Biochemist: What is the target, and where does the minibinder sit?

Structural biologist: It is alpha-ribazole phosphatase from Roseivirga. The binder lays a strand and a helix against a largely helical site with both hydrophobic and charged residues. All structures and binding changes here are computed, and none is confirmed by measurement.

Biochemist: The target sequence is: MEVYLIRHTKPKVAKGVCYGQTDLDLAESYREEFAQVKRLLPSSFDAIYSSPLKRCSQLAHHLSEDILFAEELKEVNFGLWEMKEWSGINSKELNKWMDDFVHVRPPEGESLIDLLSRTLNFWENLTSQKYQQVAICAHAGPIRCILGEVLGVPPQKLFGIGQSFGGVSMVSVKFGQPQVEYINRV

The starting binder is: QKPIHATFSKDGLVLEIIFDGKHYRAEMSEERVDLYTDDDVTQEDADYVLFHANSMADIMFRN

Would D58G be expected to raise or lower binding?

Structural biologist: Neither; predicted binding is about unchanged, so the start remains the running best. Asp58, on the binder's helix, forms a salt bridge with target Arg144, whereas glycine only grazes Arg144 and Phe159. New backbone hydrogen bonds from the binder's first strand may compensate.

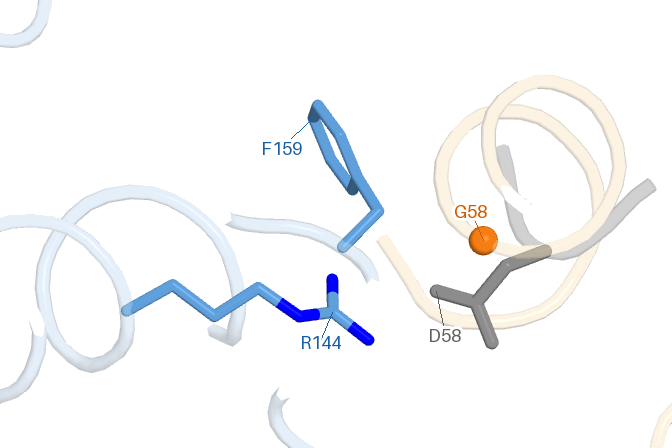
D58G beside target Arg144 and Phe159, with the old side chain gray, the new one orange and target residues blue. Each close-up shows one of several predicted models, with close polar atoms joined by dashes; the description keeps to bonds found in a majority of the models.

Biochemist: What's A6I+F51K likely to do to binding?

Structural biologist: Diminish it greatly, by prediction. Binder Ala6 rests against target Met98, and binder Phe51 against target Lys157 and Gly160. The variant cannot be placed reliably, so its contacts offer no explanation.

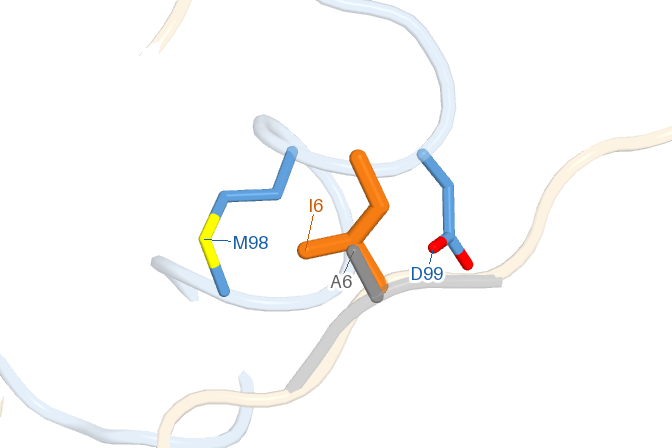
A6I near target Met98 and Asp99, with the variant laid onto the earlier design's pose.

Biochemist: With F61H, is binding tightened or loosened?

Structural biologist: Seemingly neither, as modelled. Neither side chain at this helix position touches the target consistently, and losing a hydrogen bond from binder Asn63 to target Tyr19 appears to cost little.

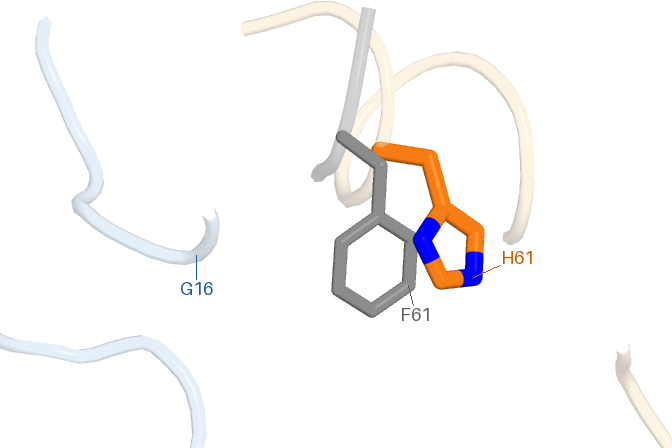
F61H with target Gly16.

Biochemist: Does A6I alone push affinity up or down?

Structural biologist: Sharply up, in the prediction, making this design the running best. Like alanine, isoleucine on the first strand contacts target Met98 and forms a backbone hydrogen bond to Asp99. Its larger, β-branched side chain probably covers the methionine better and suits a strand. That points to F51K as the trouble in the earlier pair, perhaps because it puts a positive charge beside target Lys157.

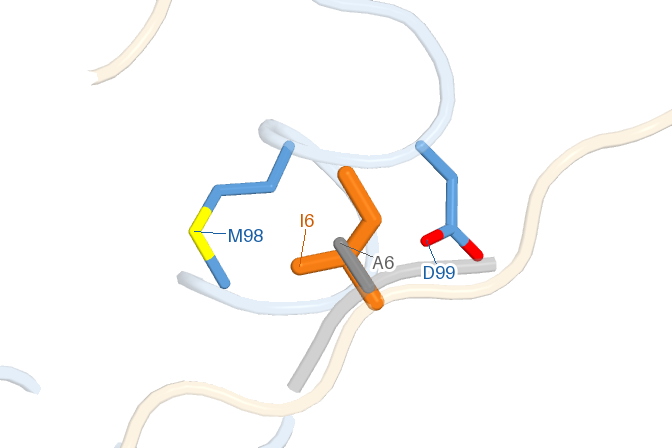
A6I with target Met98 and Asp99.

Biochemist: Does binding rise after F8L?

Structural biologist: Yes, it is predicted to rise, and F8L joins A6I in the running best. Binder Phe8, on the same strand, touches target Trp86, Ser87, Leu94 and Met98, with a backbone hydrogen bond to Asn95. Leucine keeps only the hydrophobic partners, Trp86, Leu94 and Met98, and may fit among them more comfortably than a rigid ring.

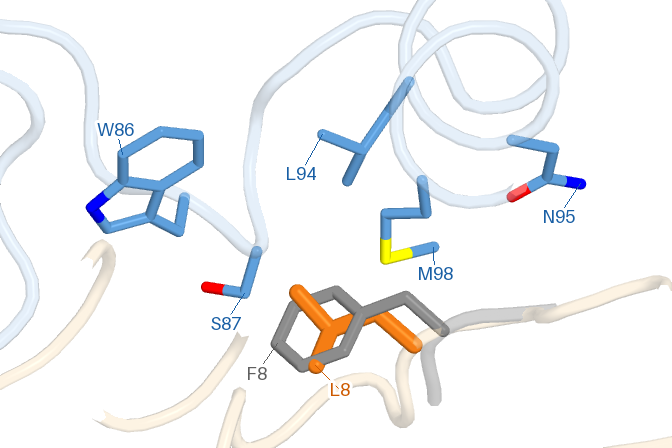
F8L with target Trp86, Ser87, Leu94, Asn95 and Met98.

Biochemist: Is the L8V+I59V design going to bind worse?

Structural biologist: Yes, far worse, as computed. Binder Val8 touches target Trp86 and Ser87 but no longer Leu94 or Met98. On the helix, Val59 keeps target Phe78, Trp86 and Phe159 but loses Trp97 and Phe101. Both shorter side chains probably leave hydrophobic space unfilled, though their effects cannot be separated.

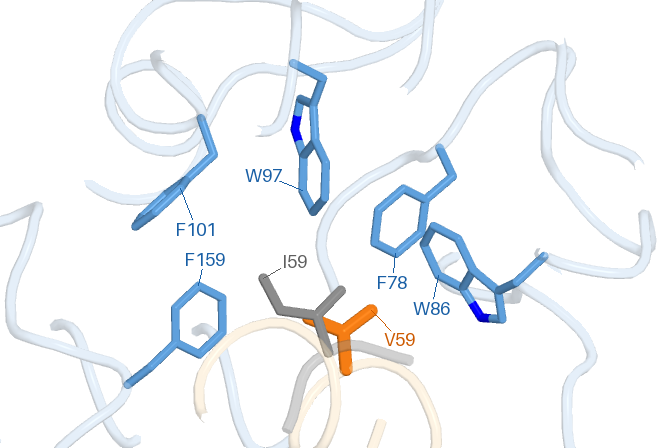
I59V with target Phe78, Trp86, Trp97, Phe101 and Phe159.

Biochemist: Relative to the running best, would H52W raise or lower binding?

Structural biologist: It is expected to lower it greatly. Binder His52, on the helix, hydrogen-bonds to the backbone of target Met98 and lies against Phe101. Tryptophan does both too, while binder Ile59 loses target Phe78. The bulky double ring may disturb nearby packing, but the contacts don't explain so large a drop.

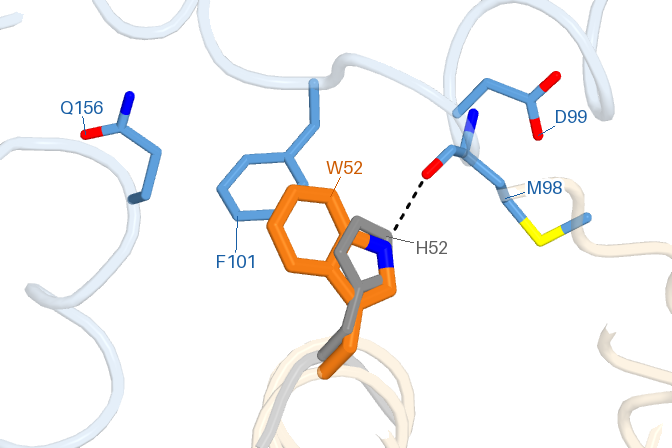
H52W with target Met98, Asp99, Phe101 and Gln156.

Biochemist: What's H52Y+M60F likely to do?

Structural biologist: Likely nothing, by prediction, so neither is kept. Binder Tyr52 retains histidine's contacts and adds a hydrogen bond to the backbone of target Asp99. Binder Phe60, like methionine, meets target Trp86 and Met98. Packing lost at binder Leu8, Ser55 and Ile59 may cancel any gain.

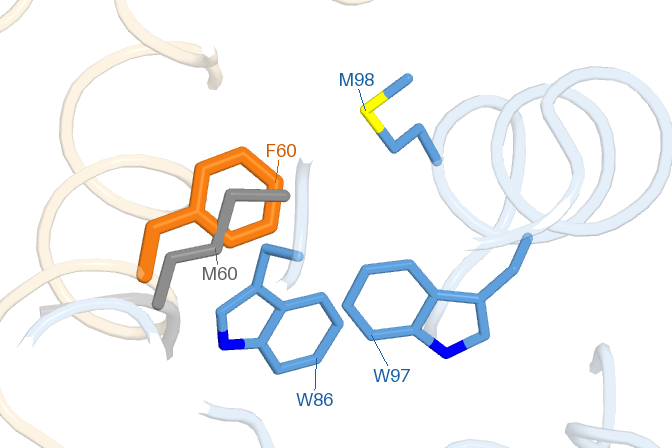
M60F with target Trp86, Trp97 and Met98.

Biochemist: With L8V+E30D, is binding tightened or loosened?

Structural biologist: Greatly loosened, as modelled. Binder Val8 retains only target Leu94, and the strand loses hydrogen bonds to target Asp99. In a binder loop, Asp30 preserves glutamate's salt bridge to target Lys15 but not its packing. Valine again looks too short, though it isn't isolated here.

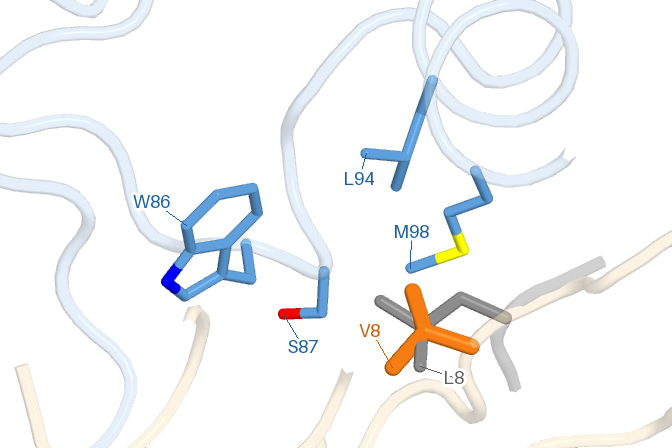
L8V with target Trp86, Ser87, Leu94 and Met98.

Biochemist: Does H5N+M56F push affinity up or down?

Structural biologist: Down, in the prediction. On the strand, Asn5 keeps the hydrogen bond to target Asp99, and on the helix, Phe56 keeps target Trp97, Met98 and Phe101. However, binder His52 loses its hydrogen bond, and Ser55 and Ile59 lose some packing. The ring may crowd these neighbours, but either mutation could contribute.

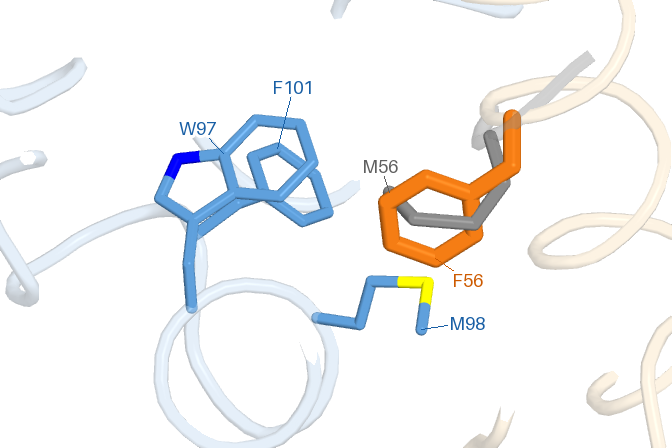
M56F with target Trp97, Met98 and Phe101.

Biochemist: Does binding rise after T7Y+H52L?

Structural biologist: No, it is predicted to fall. On the strand, Tyr7 settles against target Asn95, which threonine only brushes. Binder Leu52, though, has no lasting target contact, giving up both the Met98 hydrogen bond and Phe101. Its side chain cannot hydrogen-bond, and that loss plausibly outweighs anything tyrosine adds.

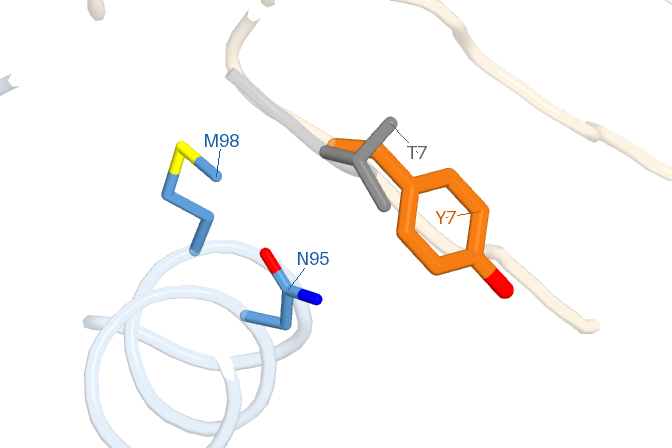
T7Y with target Asn95 and Met98.

Biochemist: Is D58A+M60V going to bind worse?

Structural biologist: Yes, worse, as computed. Binder Ala58 keeps target Phe159 but forfeits the Arg144 salt bridge, while binder Val60 keeps target Trp86 but loses Met98. Since D58G is tolerated in the starting design, I suspect the shorter residue at 60, without proof.

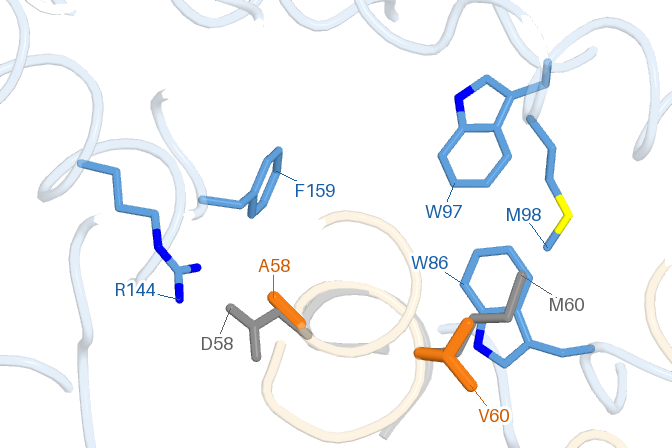
D58A+M60V with target Trp86, Trp97, Met98, Arg144 and Phe159.

Biochemist: Would H23T be expected to raise or lower binding?

Structural biologist: Neither; predicted binding stays about level. This position is on the binder's third strand, where neither histidine nor threonine steadily engages the target.

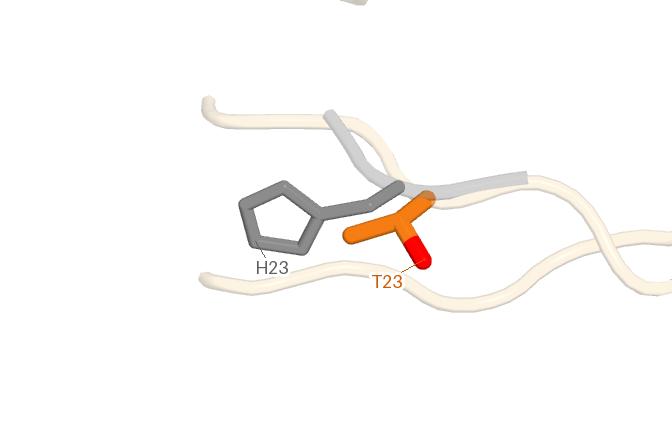
H23T, with no target residue close enough to draw.

Biochemist: What's S55L likely to do to binding?

Structural biologist: Diminish it greatly, by prediction. Binder Ser55, on the helix, sits against target Phe101 and Phe159. Leucine also reaches target Met98, but the binder shifts and its strand's hydrogen bonds to the target rearrange. The space probably accommodates only a small side chain.

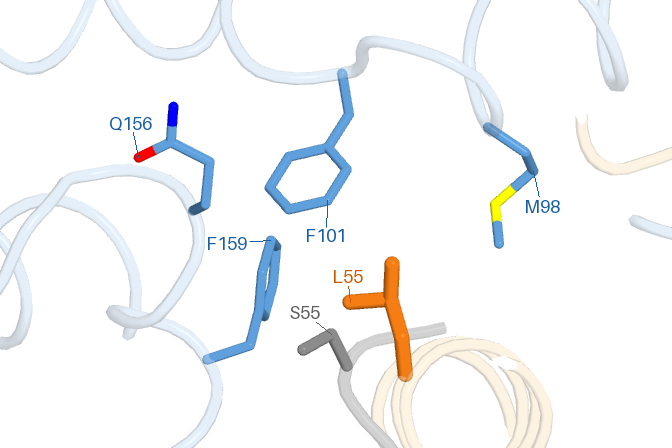
S55L with target Met98, Phe101, Gln156 and Phe159.

Biochemist: With E16T+M56L, is binding tightened or loosened?

Structural biologist: Tightened, as modelled, and both enter the running best. Position 16, on the binder's second strand, makes no persistent target contact either way. Binder Leu56 meets target Trp97, Met98 and Phe101 as methionine does, while binder His5 loses its hydrogen bond to target Asp99. Leucine is less flexible than methionine and smaller than phenylalanine, which may suit this patch, but E16T could also contribute.

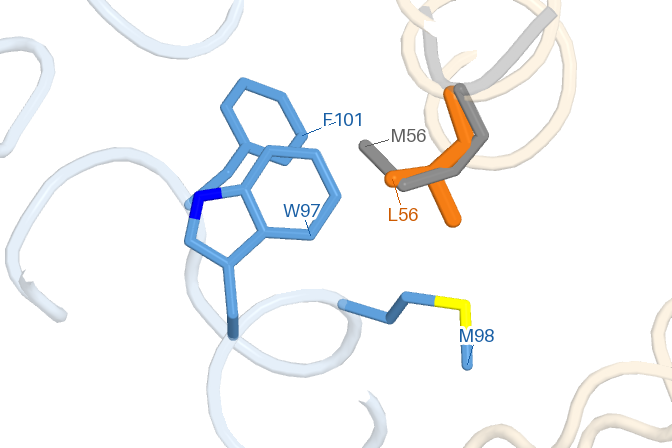
M56L with target Trp97, Met98 and Phe101.

Biochemist: Does E30D alone push affinity up or down?

Structural biologist: Neither direction, in the prediction. Binder Asp30 maintains the salt bridge to target Lys15 and also packs against it, so either acid seems to serve. This strengthens the suspicion that L8V drives the drop in L8V+E30D.

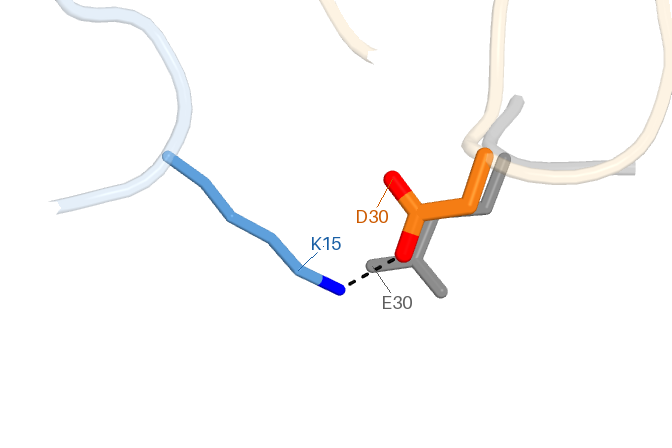
E30D with target Lys15.

Biochemist: Does binding rise after N63V?

Structural biologist: No, it is predicted to stay flat. The binder's terminal Asn63 only skims target Tyr19 and Phe165. Valine gains a backbone hydrogen bond to Tyr19, perhaps worth little at a chain end.

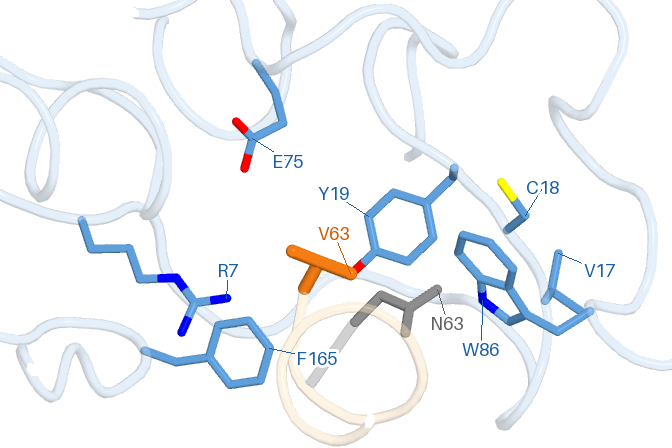
N63V with nearby target residues, including Arg7, Tyr19 and Phe165.

Biochemist: Which design is best overall?

Structural biologist: A6I+F8L+E16T+M56L, which has a confidently modelled interface and is predicted to bind far better than the start.

Its sequence is: QKPIHITLSKDGLVLTIIFDGKHYRAEMSEERVDLYTDDDVTQEDADYVLFHANSLADIMFRN

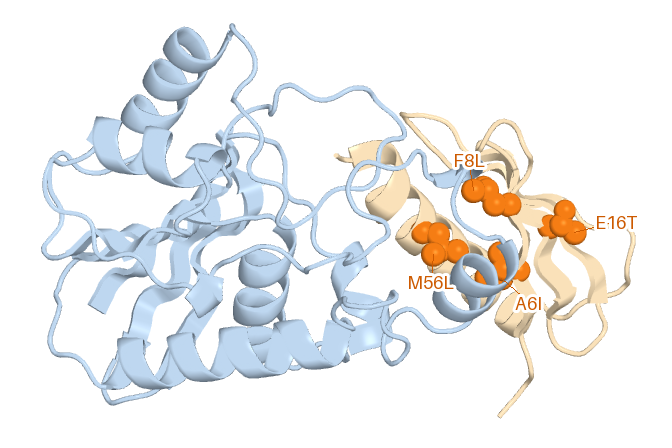
The final complex, with the target pale blue, the binder pale orange and side chains that differ from the start as orange spheres.

Biochemist: What does this target want from a binder?

Structural biologist: The predictions favor well-fitted hydrophobic side chains over target Trp86, Leu94, Trp97, Met98, Phe101 and Phe159. The binder supplies Ile6 and Leu8 from its strand, and Leu56, Ile59 and Met60 from its helix, with Phe51 alongside. They also favor a small residue at binder position 55 and a hydrogen-bonding ring at 52, histidine or possibly tyrosine.

Around that core, the binder makes backbone hydrogen bonds to target Asp99 and Arg7, and its acids at 30 and 58 pair with target Lys15 and Arg144, though the latter bridge seems dispensable. Binder positions 23, 61 and 63 tolerate the mutations tried.

The predictions argue against leucine at 55, tryptophan at 52 and probably lysine at 51. Less certainly, since the evidence comes from paired mutations, they disfavor valine at 8, 59 or 60, leucine at 52 and phenylalanine at 56.